# Shaping a nanobody against a GIY-YIG nuclease

The target was a GIY-YIG nuclease family protein from Kallipyga.

Target sequence: MLNEKKTYTTYILKCSDGTYYTGYARSLEDRIRLHQEGRGAKYTRSRRPVRLAASWPFSSRSTAMKLEAAIKKCSHKEKEVLVQKKPSPKQMEEDFLKNNKSCS

Starting nanobody, numbered sequentially along the chain: QVQLVESGGGLVQPGGSLRLSCAASRSISSFFYSGWYRQAPGKERESVASHLRERVIEYADSVKGRFTISRDNAKNTVYLQMNSLKPEDTAVYYCTTLERGSDDQSWGQGTQVTVSS

Computed backbone of the complex, before any changes:
């Protein structure tokens, strides 16, 4: 989206054992390369190869970090729904982040 | 375990309307995902319309503009309003849901919709 170095991407990887890993990054391509090299995270190192299953770009680091935290709390089946349906970044923000504010 | 009961199916002429209801045994405000699928004879089950939490996230291309998914939290019910029905909408319609935090997706037993002149 924004190419002026203001993009922060929340992502889900599918690991070789069928499980999911959630993260965020400024350069998604670079971050995935680190994961494939065994330099991305301890969890994915032993579960390579990995593949990108879903991603959501944002202009705010805070939004990307909050969404990562919310997705990490999802069950395996919930993550499968997200990977299959791929809601837009706006829908993800509205459903996971702004609902908390509207209920308070 | 959430129990789901569909109702509102039936026989209707082309151009007609039906409203399907899916009554849930627990609060639908706790659902991570809910939706409607359908399966016609000899075909694979397909997604028709979906909510992620409380918001609509999907309609099948074949039903856009004709079908509307909605919900009533006070009645613990999810609805599918089907307008301008066509013979190709003939199928068994299933309600499904995933409760927040669960790994077990629940399915109703289905309700038959038949569109025939």
């Amino acid at each position: 989206m924004l190419n002026e170095k203001k993009t922060y991407t929340t992502y889900i990887l599918k690991c070789s054992d069928g499980t999911y890993y959630t993260g965020y990054a400024r350069s998604l391509e670079d971050r995935i390369r680190l994961h494939q090299e065994g330099r991305g995270a301890k969890y994915t190192r032993s579960r390579r190869p990995v593949r990108l299953a879903a991603s959501w770009p944002f202009s705010s680091r805070s939004t990307a970090m909050k969404l990562e935290a919310a997705i990490k709390k999802c069950s395996h089946k919930e993550k499968e729904v997200l990977v299959q349906k791929k809601p837009s970044p706006k829908q993800m923000e509205e459903d996971f982040l702004k609902n908390n504010k509207s209920c308070s | 375990q959430v129990q789901l009961v569909e109702s509102g199916g039936g026989l209707v002429q082309p151009g007609g309307s039906l409203r399907l209801s899916c009554a849930a045994s627990r609060s639908i405000s706790s659902f991570f995902y809910s939706g409607w699928y359908r399966q016609a004879p000899g075909k694979e089950r397909e997604s028709v319309a979906s909510h992620l939490r409380e918001r609509v996230i999907e309609y099948a291309d074949s039903v856009k503009g004709r079908f509307t998914i909605s919900r009533d939290n006070a009645k613990n019910t999810v609805y599918l309003q089907m307008n301008s029905l066509k013979p190709e909408d003939t199928a068994v319609y299933y309600c499904t849901t995933l409760e927040r935090g669960s790994d077990d997706q629940s399915w109703g037993q289905g309700t038959q919709v038949t569109v025939s002149s």

Nothing here was measured: every structure and every effect on binding is a computed prediction.

## The CDR3 and CDR2 loops

The first step changed the nanobody's serine 102 to glutamine in CDR3, where its backbone hydrogen-bonded to the target's Ser75. With this substitution, the complex was predicted to be about as stable as before. Gln102 kept that bond, which needs no particular side chain, although neighbouring Asp103 lost its hydrogen bonds. Serine stayed.

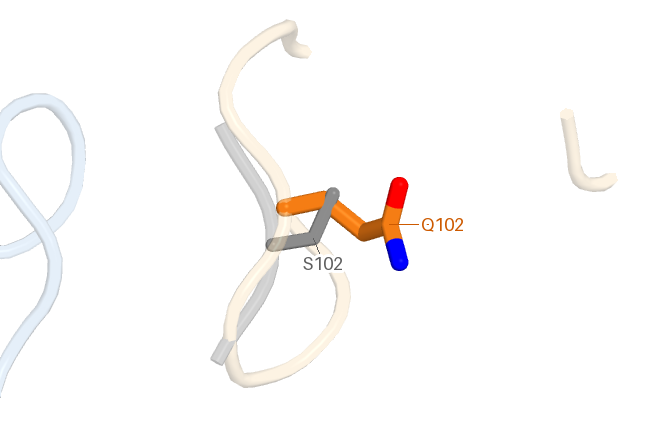
Serine 102 to glutamine, with the old side chain gray and the new one orange; target residues, blue in close-ups, are too distant to appear here. The close-ups each come from a single predicted structure, whose polar contacts are dashed; the description keeps to bonds found in a majority of the models.

Next came valine 56 to isoleucine in CDR2, where valine only grazed the target's Gln91. Computationally, this binder compared favorably with the starting design, and it became the best design so far. Ile56 packed against the target's Pro87, Gln91 and Asp95, so its extra carbon probably helped fill a gap. Nearby, the binder's Arg53 gained a salt bridge to Asp95 as Arg55 lost its own salt bridges.

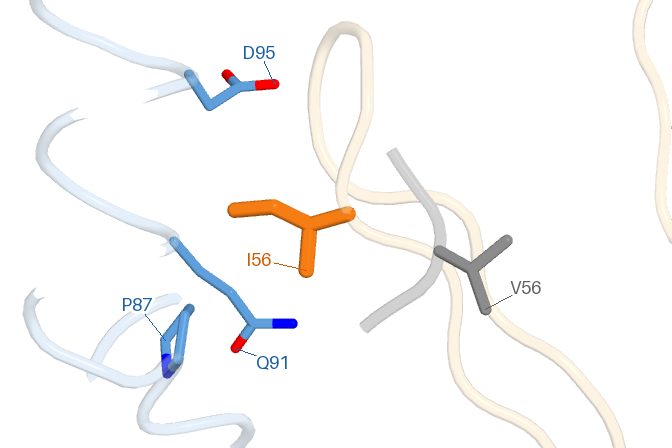
Valine 56 to isoleucine, beside the target's Pro87, Gln91 and Asp95.

Glutamate 54 to tyrosine altered a CDR2 residue whose backbone bonded to the target's Asp95. The model indicated essentially unaltered binding, and glutamate stayed. The ring added packing against the target's Asp95 and Asn100, perhaps offset by losses elsewhere, including the bond from the binder's Tyr33 to the target's Lys85.

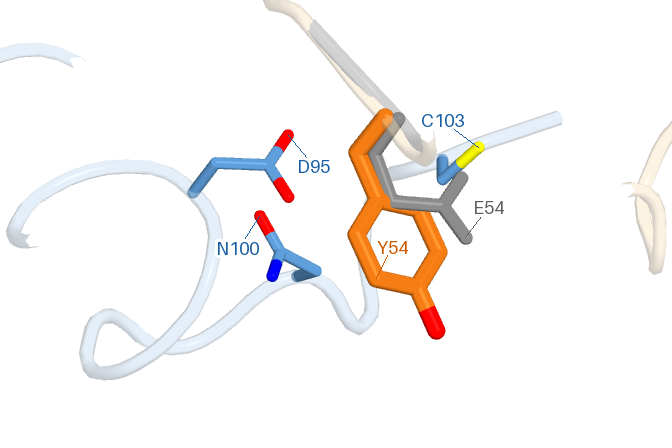
Glutamate 54 to tyrosine, with the target's Asp95, Asn100 and Cys103.

Serine 102 to tryptophan revisited the backbone contact with the target's Ser75. In this binder it was a predicted setback, and it was dropped. The backbone bond survived, so the contacts did not explain the decline.

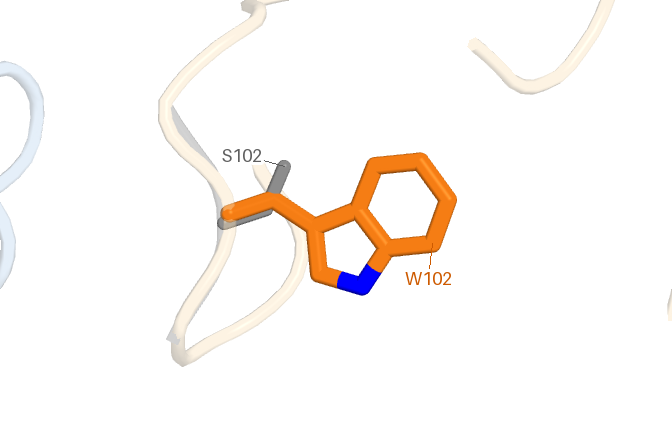
Serine 102 to tryptophan, with no target residue near enough to draw.

## Around the target's Lys77 to Lys85 helix

One step paired phenylalanine 32 to tyrosine in CDR1 with leucine 98 to phenylalanine in CDR3. Phe32 had rested against the target's Glu78, Val81, Leu82 and Phe96, and Leu98 against Lys77 and Glu78. In this variant, predicted recognition was far poorer, and the pair was discarded. Tyr32 bonded to the backbone of Glu78 but left Leu82 and Phe96, while Phe98 traded Glu78 for Val81. A hydroxyl may suit that greasy patch badly, but this step could not separate the two effects.

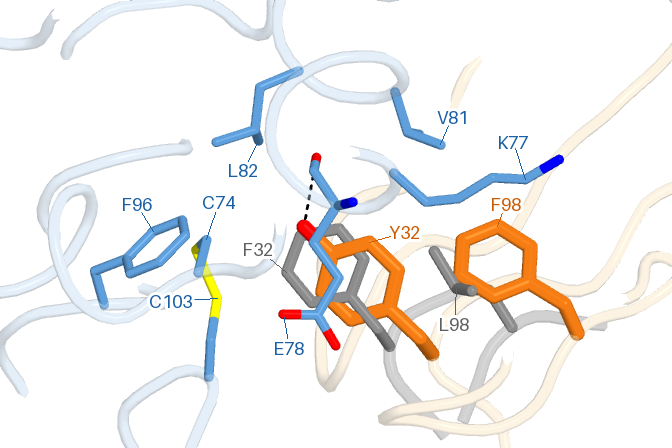
Phenylalanine 32 to tyrosine and leucine 98 to phenylalanine, with target residues including Lys77, Glu78, Val81, Leu82 and Phe96.

Serine 50 to arginine in CDR2 came with aspartate 103 to asparagine in CDR3. Ser50 had brushed the target's Lys85, while Asp103 bonded to its Ser75 and the backbone of His76 and Lys77. With both substitutions, the complex was expected to be far less stable, and neither was kept. Asn103 preserved those bonds, Arg50 just reached the target's Gln84, and the binder's Tyr33 and Ser47 lost their bonds to Lys85. Both changes made the binder more positive near target lysines, a plausible source of repulsion.

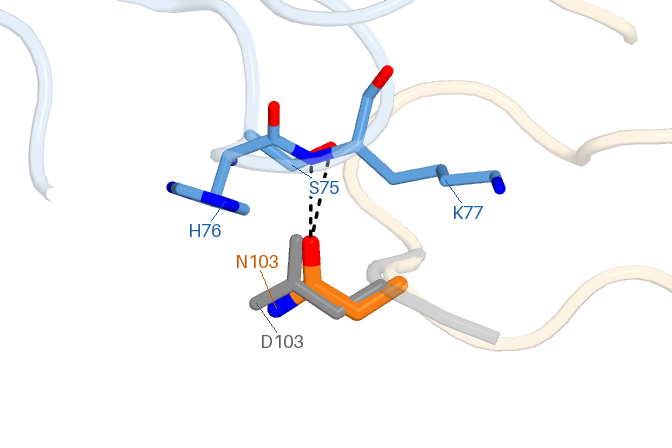
Aspartate 103 to asparagine, beside the target's Ser75, His76 and Lys77.

Leucine 98 to phenylalanine was then tried alone, replacing the side chain that lay against the target's Lys77 and Glu78. Computationally, it bound far less favorably than the best design so far, so leucine stayed. The ring added contact with the target's Val81, but the binder's Phe32 parted from Phe96, its Tyr33 lost the bond to Lys85, and its Leu52 left Pro87. The extra bulk probably disturbed the surrounding fit, even without a change at position 32.

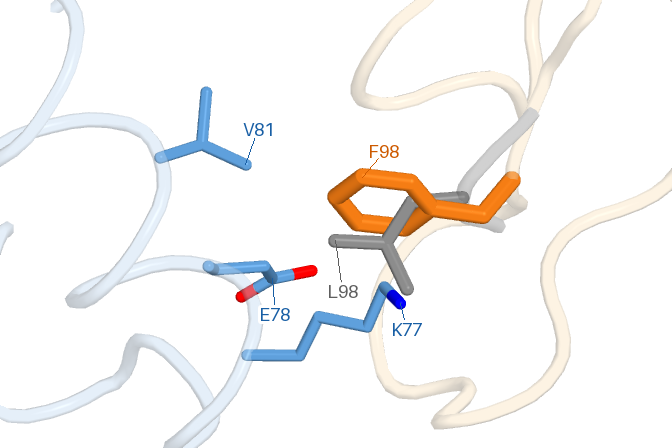
Leucine 98 to phenylalanine, with the target's Lys77, Glu78 and Val81.

Glycine 101 to arginine and glutamine 105 to arginine followed, both in CDR3. Gly101 had a backbone bond to the target's Glu78, and Gln105 leaned on its Lys77. The model reported impaired binding, and the pair was set aside. Arg101 kept the bond and reached the target's Ser104, but Arg105 no longer packed on Lys77. Lost packing, added positive charge or the loss of glycine's flexibility could each have contributed.

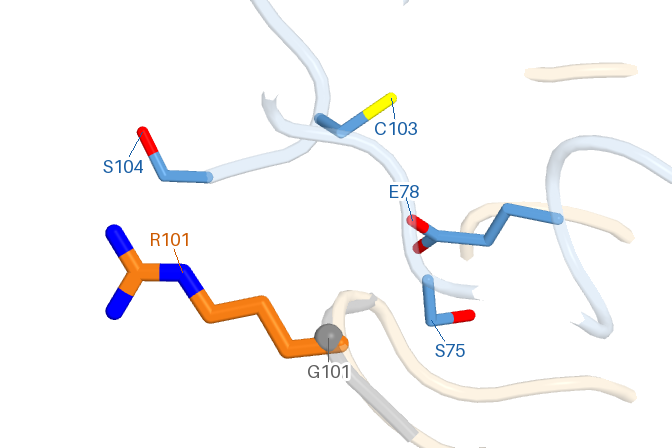
Glycine 101 to arginine, with the target's Ser75, Glu78, Cys103 and Ser104.

Leucine 52 to isoleucine reshaped a CDR2 side chain that sat against the target's Pro87. The substitution was a predicted improvement and was carried forward. Ile52 packed against the target's Val81 and Lys85 instead, and the binder's Ser50 gained a hydrogen bond to Lys85. The two isomers are equal in size, so branching closer to the backbone probably fitted this helix better.

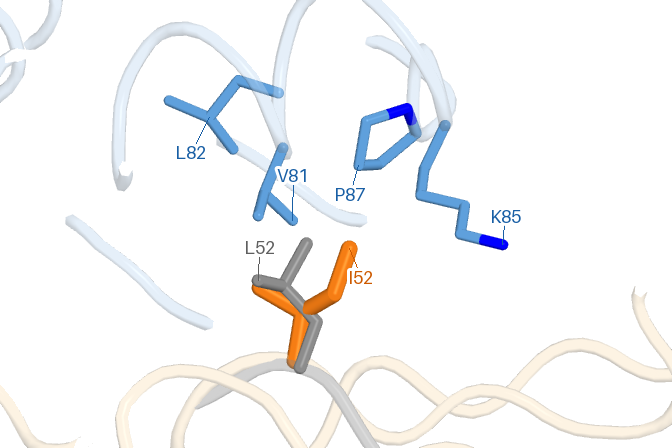
Leucine 52 to isoleucine, with the target's Val81, Leu82, Lys85 and Pro87.

## The target's Asp95 region and the edge of CDR3

Arginine 53 to glycine was combined with glutamate 58 to threonine in CDR2. Arg53 had packed on the target's Asp95 and Phe96 and formed a salt bridge with Asp95, whereas Glu58 only skimmed the surface. Modelled recognition was poorer, and both original residues stayed. The replacements hardly met the target, and the binder's Glu54 and Arg55 lost their backbone bonds to Asp95. Removing the arginine may have loosened the loop, though that change was not tested alone.

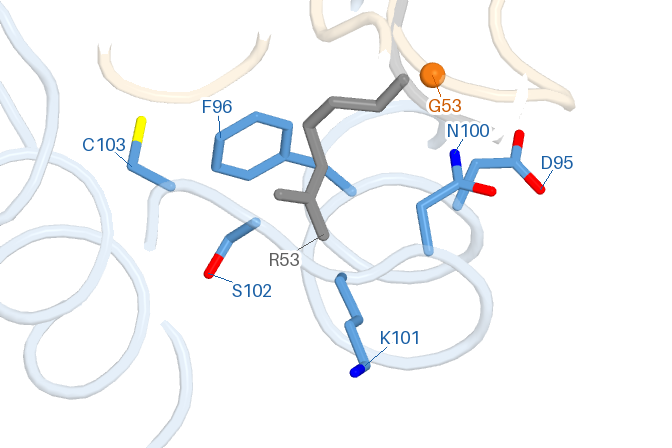
Arginine 53 to glycine, with target residues including Asp95, Phe96 and Asn100.

The next step joined glutamate 54 to arginine with arginine 55 to asparagine. Both old residues made backbone bonds to the target's Asp95, and Arg55 also engaged its Glu94 and Asn99. The resulting complex was predicted to be about equally stable and was not adopted. Arg54 reached the target's Asn100, while Asn55 gave up Glu94 and Asn99. The bonds to Asp95 persisted, suggesting that the backbone mattered most here.

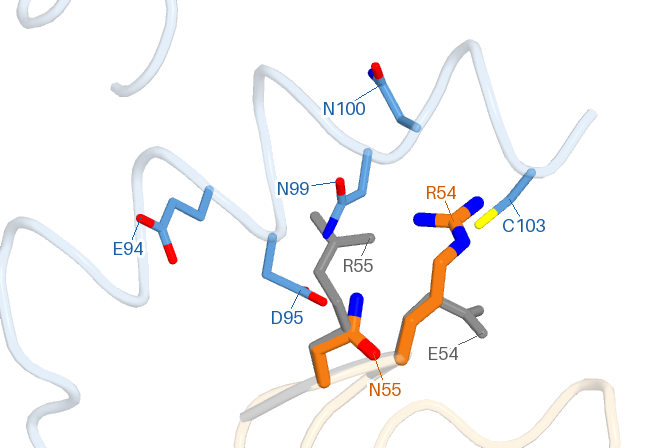
Glutamate 54 to arginine and arginine 55 to asparagine, with target residues including Glu94, Asp95, Asn99 and Asn100.

Glutamate 54 to tyrosine returned, now with arginine 100 to tyrosine in CDR3. Glu54 had its backbone bond to the target's Asp95, and Arg100 lightly touched the target's Glu78. Computationally, this binder compared favorably with the best design so far and replaced it. Tyr54 added packing on the target's Asp95 and Asn100, while Tyr100 remained peripheral. The binder's Ile57 gained a backbone bond to the target's Gln91, and CDR3 lost bonds to Ser75 and His76. Tyr54 alone had been neutral, but that was before Ile52 arrived, so neither tyrosine could take sole credit.

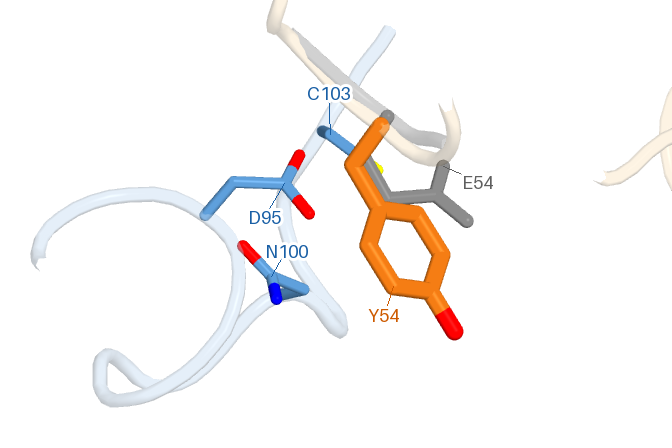
Glutamate 54 to tyrosine, beside the target's Asp95, Asn100 and Cys103.

Serine 102 to glycine trimmed a binder residue that by now only brushed the target's Ser75 and Lys77. The model showed little change in binding, and serine was retained. Glycine made the same faint contacts, so the serine side chain probably contributed little.

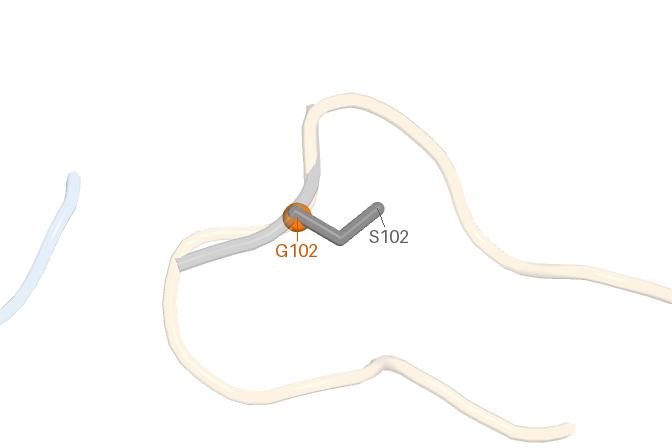
Serine 102 to glycine, with no target residue close enough to show.

## CDR2 along the target's Gln91 to Asp95 stretch

Isoleucine 56 to tyrosine replaced a side chain nestled among the target's Pro87, Gln91, Met92 and Asp95. It was a large setback for predicted binding, and isoleucine stayed. Tyr56 lost Met92 and Asp95, and the binder's Ile57 lost its bond to Gln91, although CDR3 regained bonds to the target's Ser75 and His76. The site apparently had room for more than valine, but not for a long, polar-tipped ring.

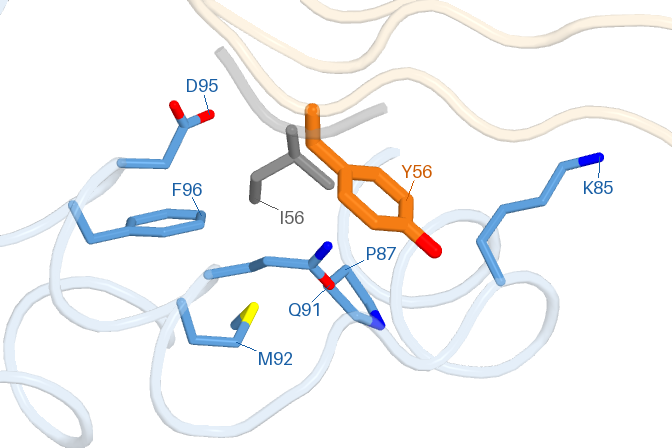
Isoleucine 56 to tyrosine, with target residues including Pro87, Gln91, Met92 and Asp95.

Tyrosine 54 to phenylalanine removed the hydroxyl from the ring lying on the target's Asp95 and Asn100. Predicted recognition was intact but no better, so tyrosine remained. Phe54 kept the packing and the backbone bond, implying that the hydroxyl was dispensable.

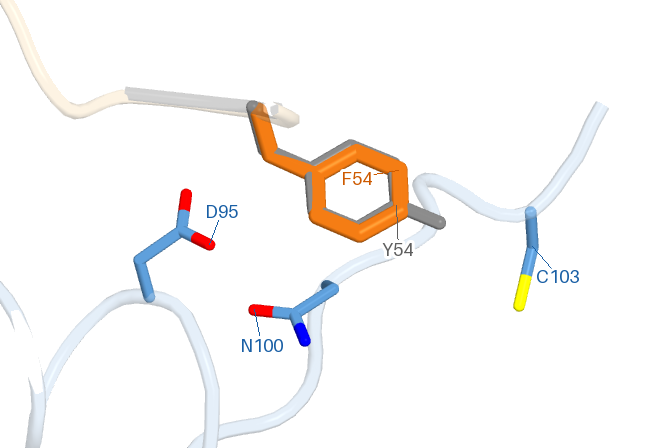
Tyrosine 54 to phenylalanine, with the target's Asp95, Asn100 and Cys103.

Isoleucine 57 to leucine changed a residue that held the target's Gln91 through its backbone. With leucine there, the complex was expected to be about as stable as before, and isoleucine was kept. The bond persisted, probably because it did not rely on side-chain shape.

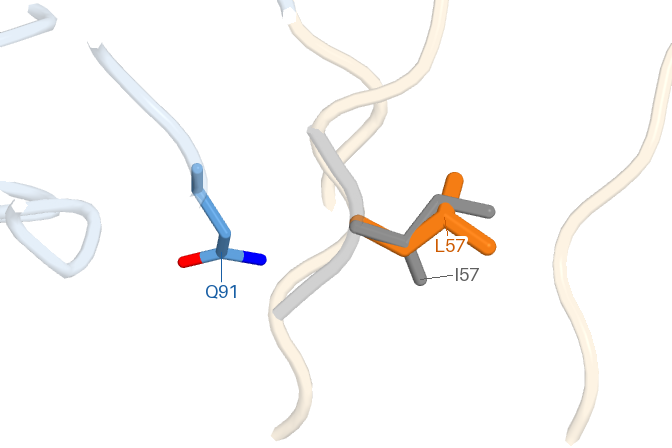
Isoleucine 57 to leucine, beside the target's Gln91.

## The whole interface

The best design overall carried leucine 52 to isoleucine, glutamate 54 to tyrosine, valine 56 to isoleucine and arginine 100 to tyrosine. It was predicted to bind far better than the starting nanobody, and its interface was modelled with confidence.

Final sequence: QVQLVESGGGLVQPGGSLRLSCAASRSISSFFYSGWYRQAPGKERESVASHIRYRIIEYADSVKGRFTISRDNAKNTVYLQMNSLKPEDTAVYYCTTLEYGSDDQSWGQGTQVTVSS

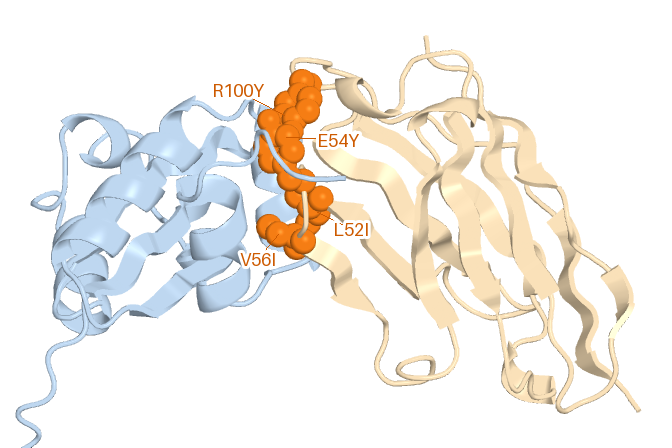
The final complex, with the target pale blue, the binder pale orange and the side chains that differ from the start as orange spheres.

The predictions favor closely fitted hydrophobic side chains on the binder: Ile52 against the target's Val81 and Lys85, Ile56 between its Pro87 and Asp95, and Leu98 against its Lys77 and Glu78. In the favored structure, the binder's Phe32 covers the target's Val81 and Leu82, while the hydroxyl-bearing binder residues Tyr33, Tyr37, Ser47 and Ser50 hydrogen-bond to Lys85.

They also favor keeping CDR2's backbone bonds to the target's Asp95 and Gln91, with the binder's Arg53 supplying a positive charge opposite Asp95. Binder positions 54, 55 and 57 tolerated the alternatives tried. The predictions argue against phenylalanine at 98, tyrosine at 56 and tryptophan at 102. Less certainly, since the evidence came from paired substitutions, they discourage glycine at 53 and extra positive charge near the target's Lys77 and Lys85.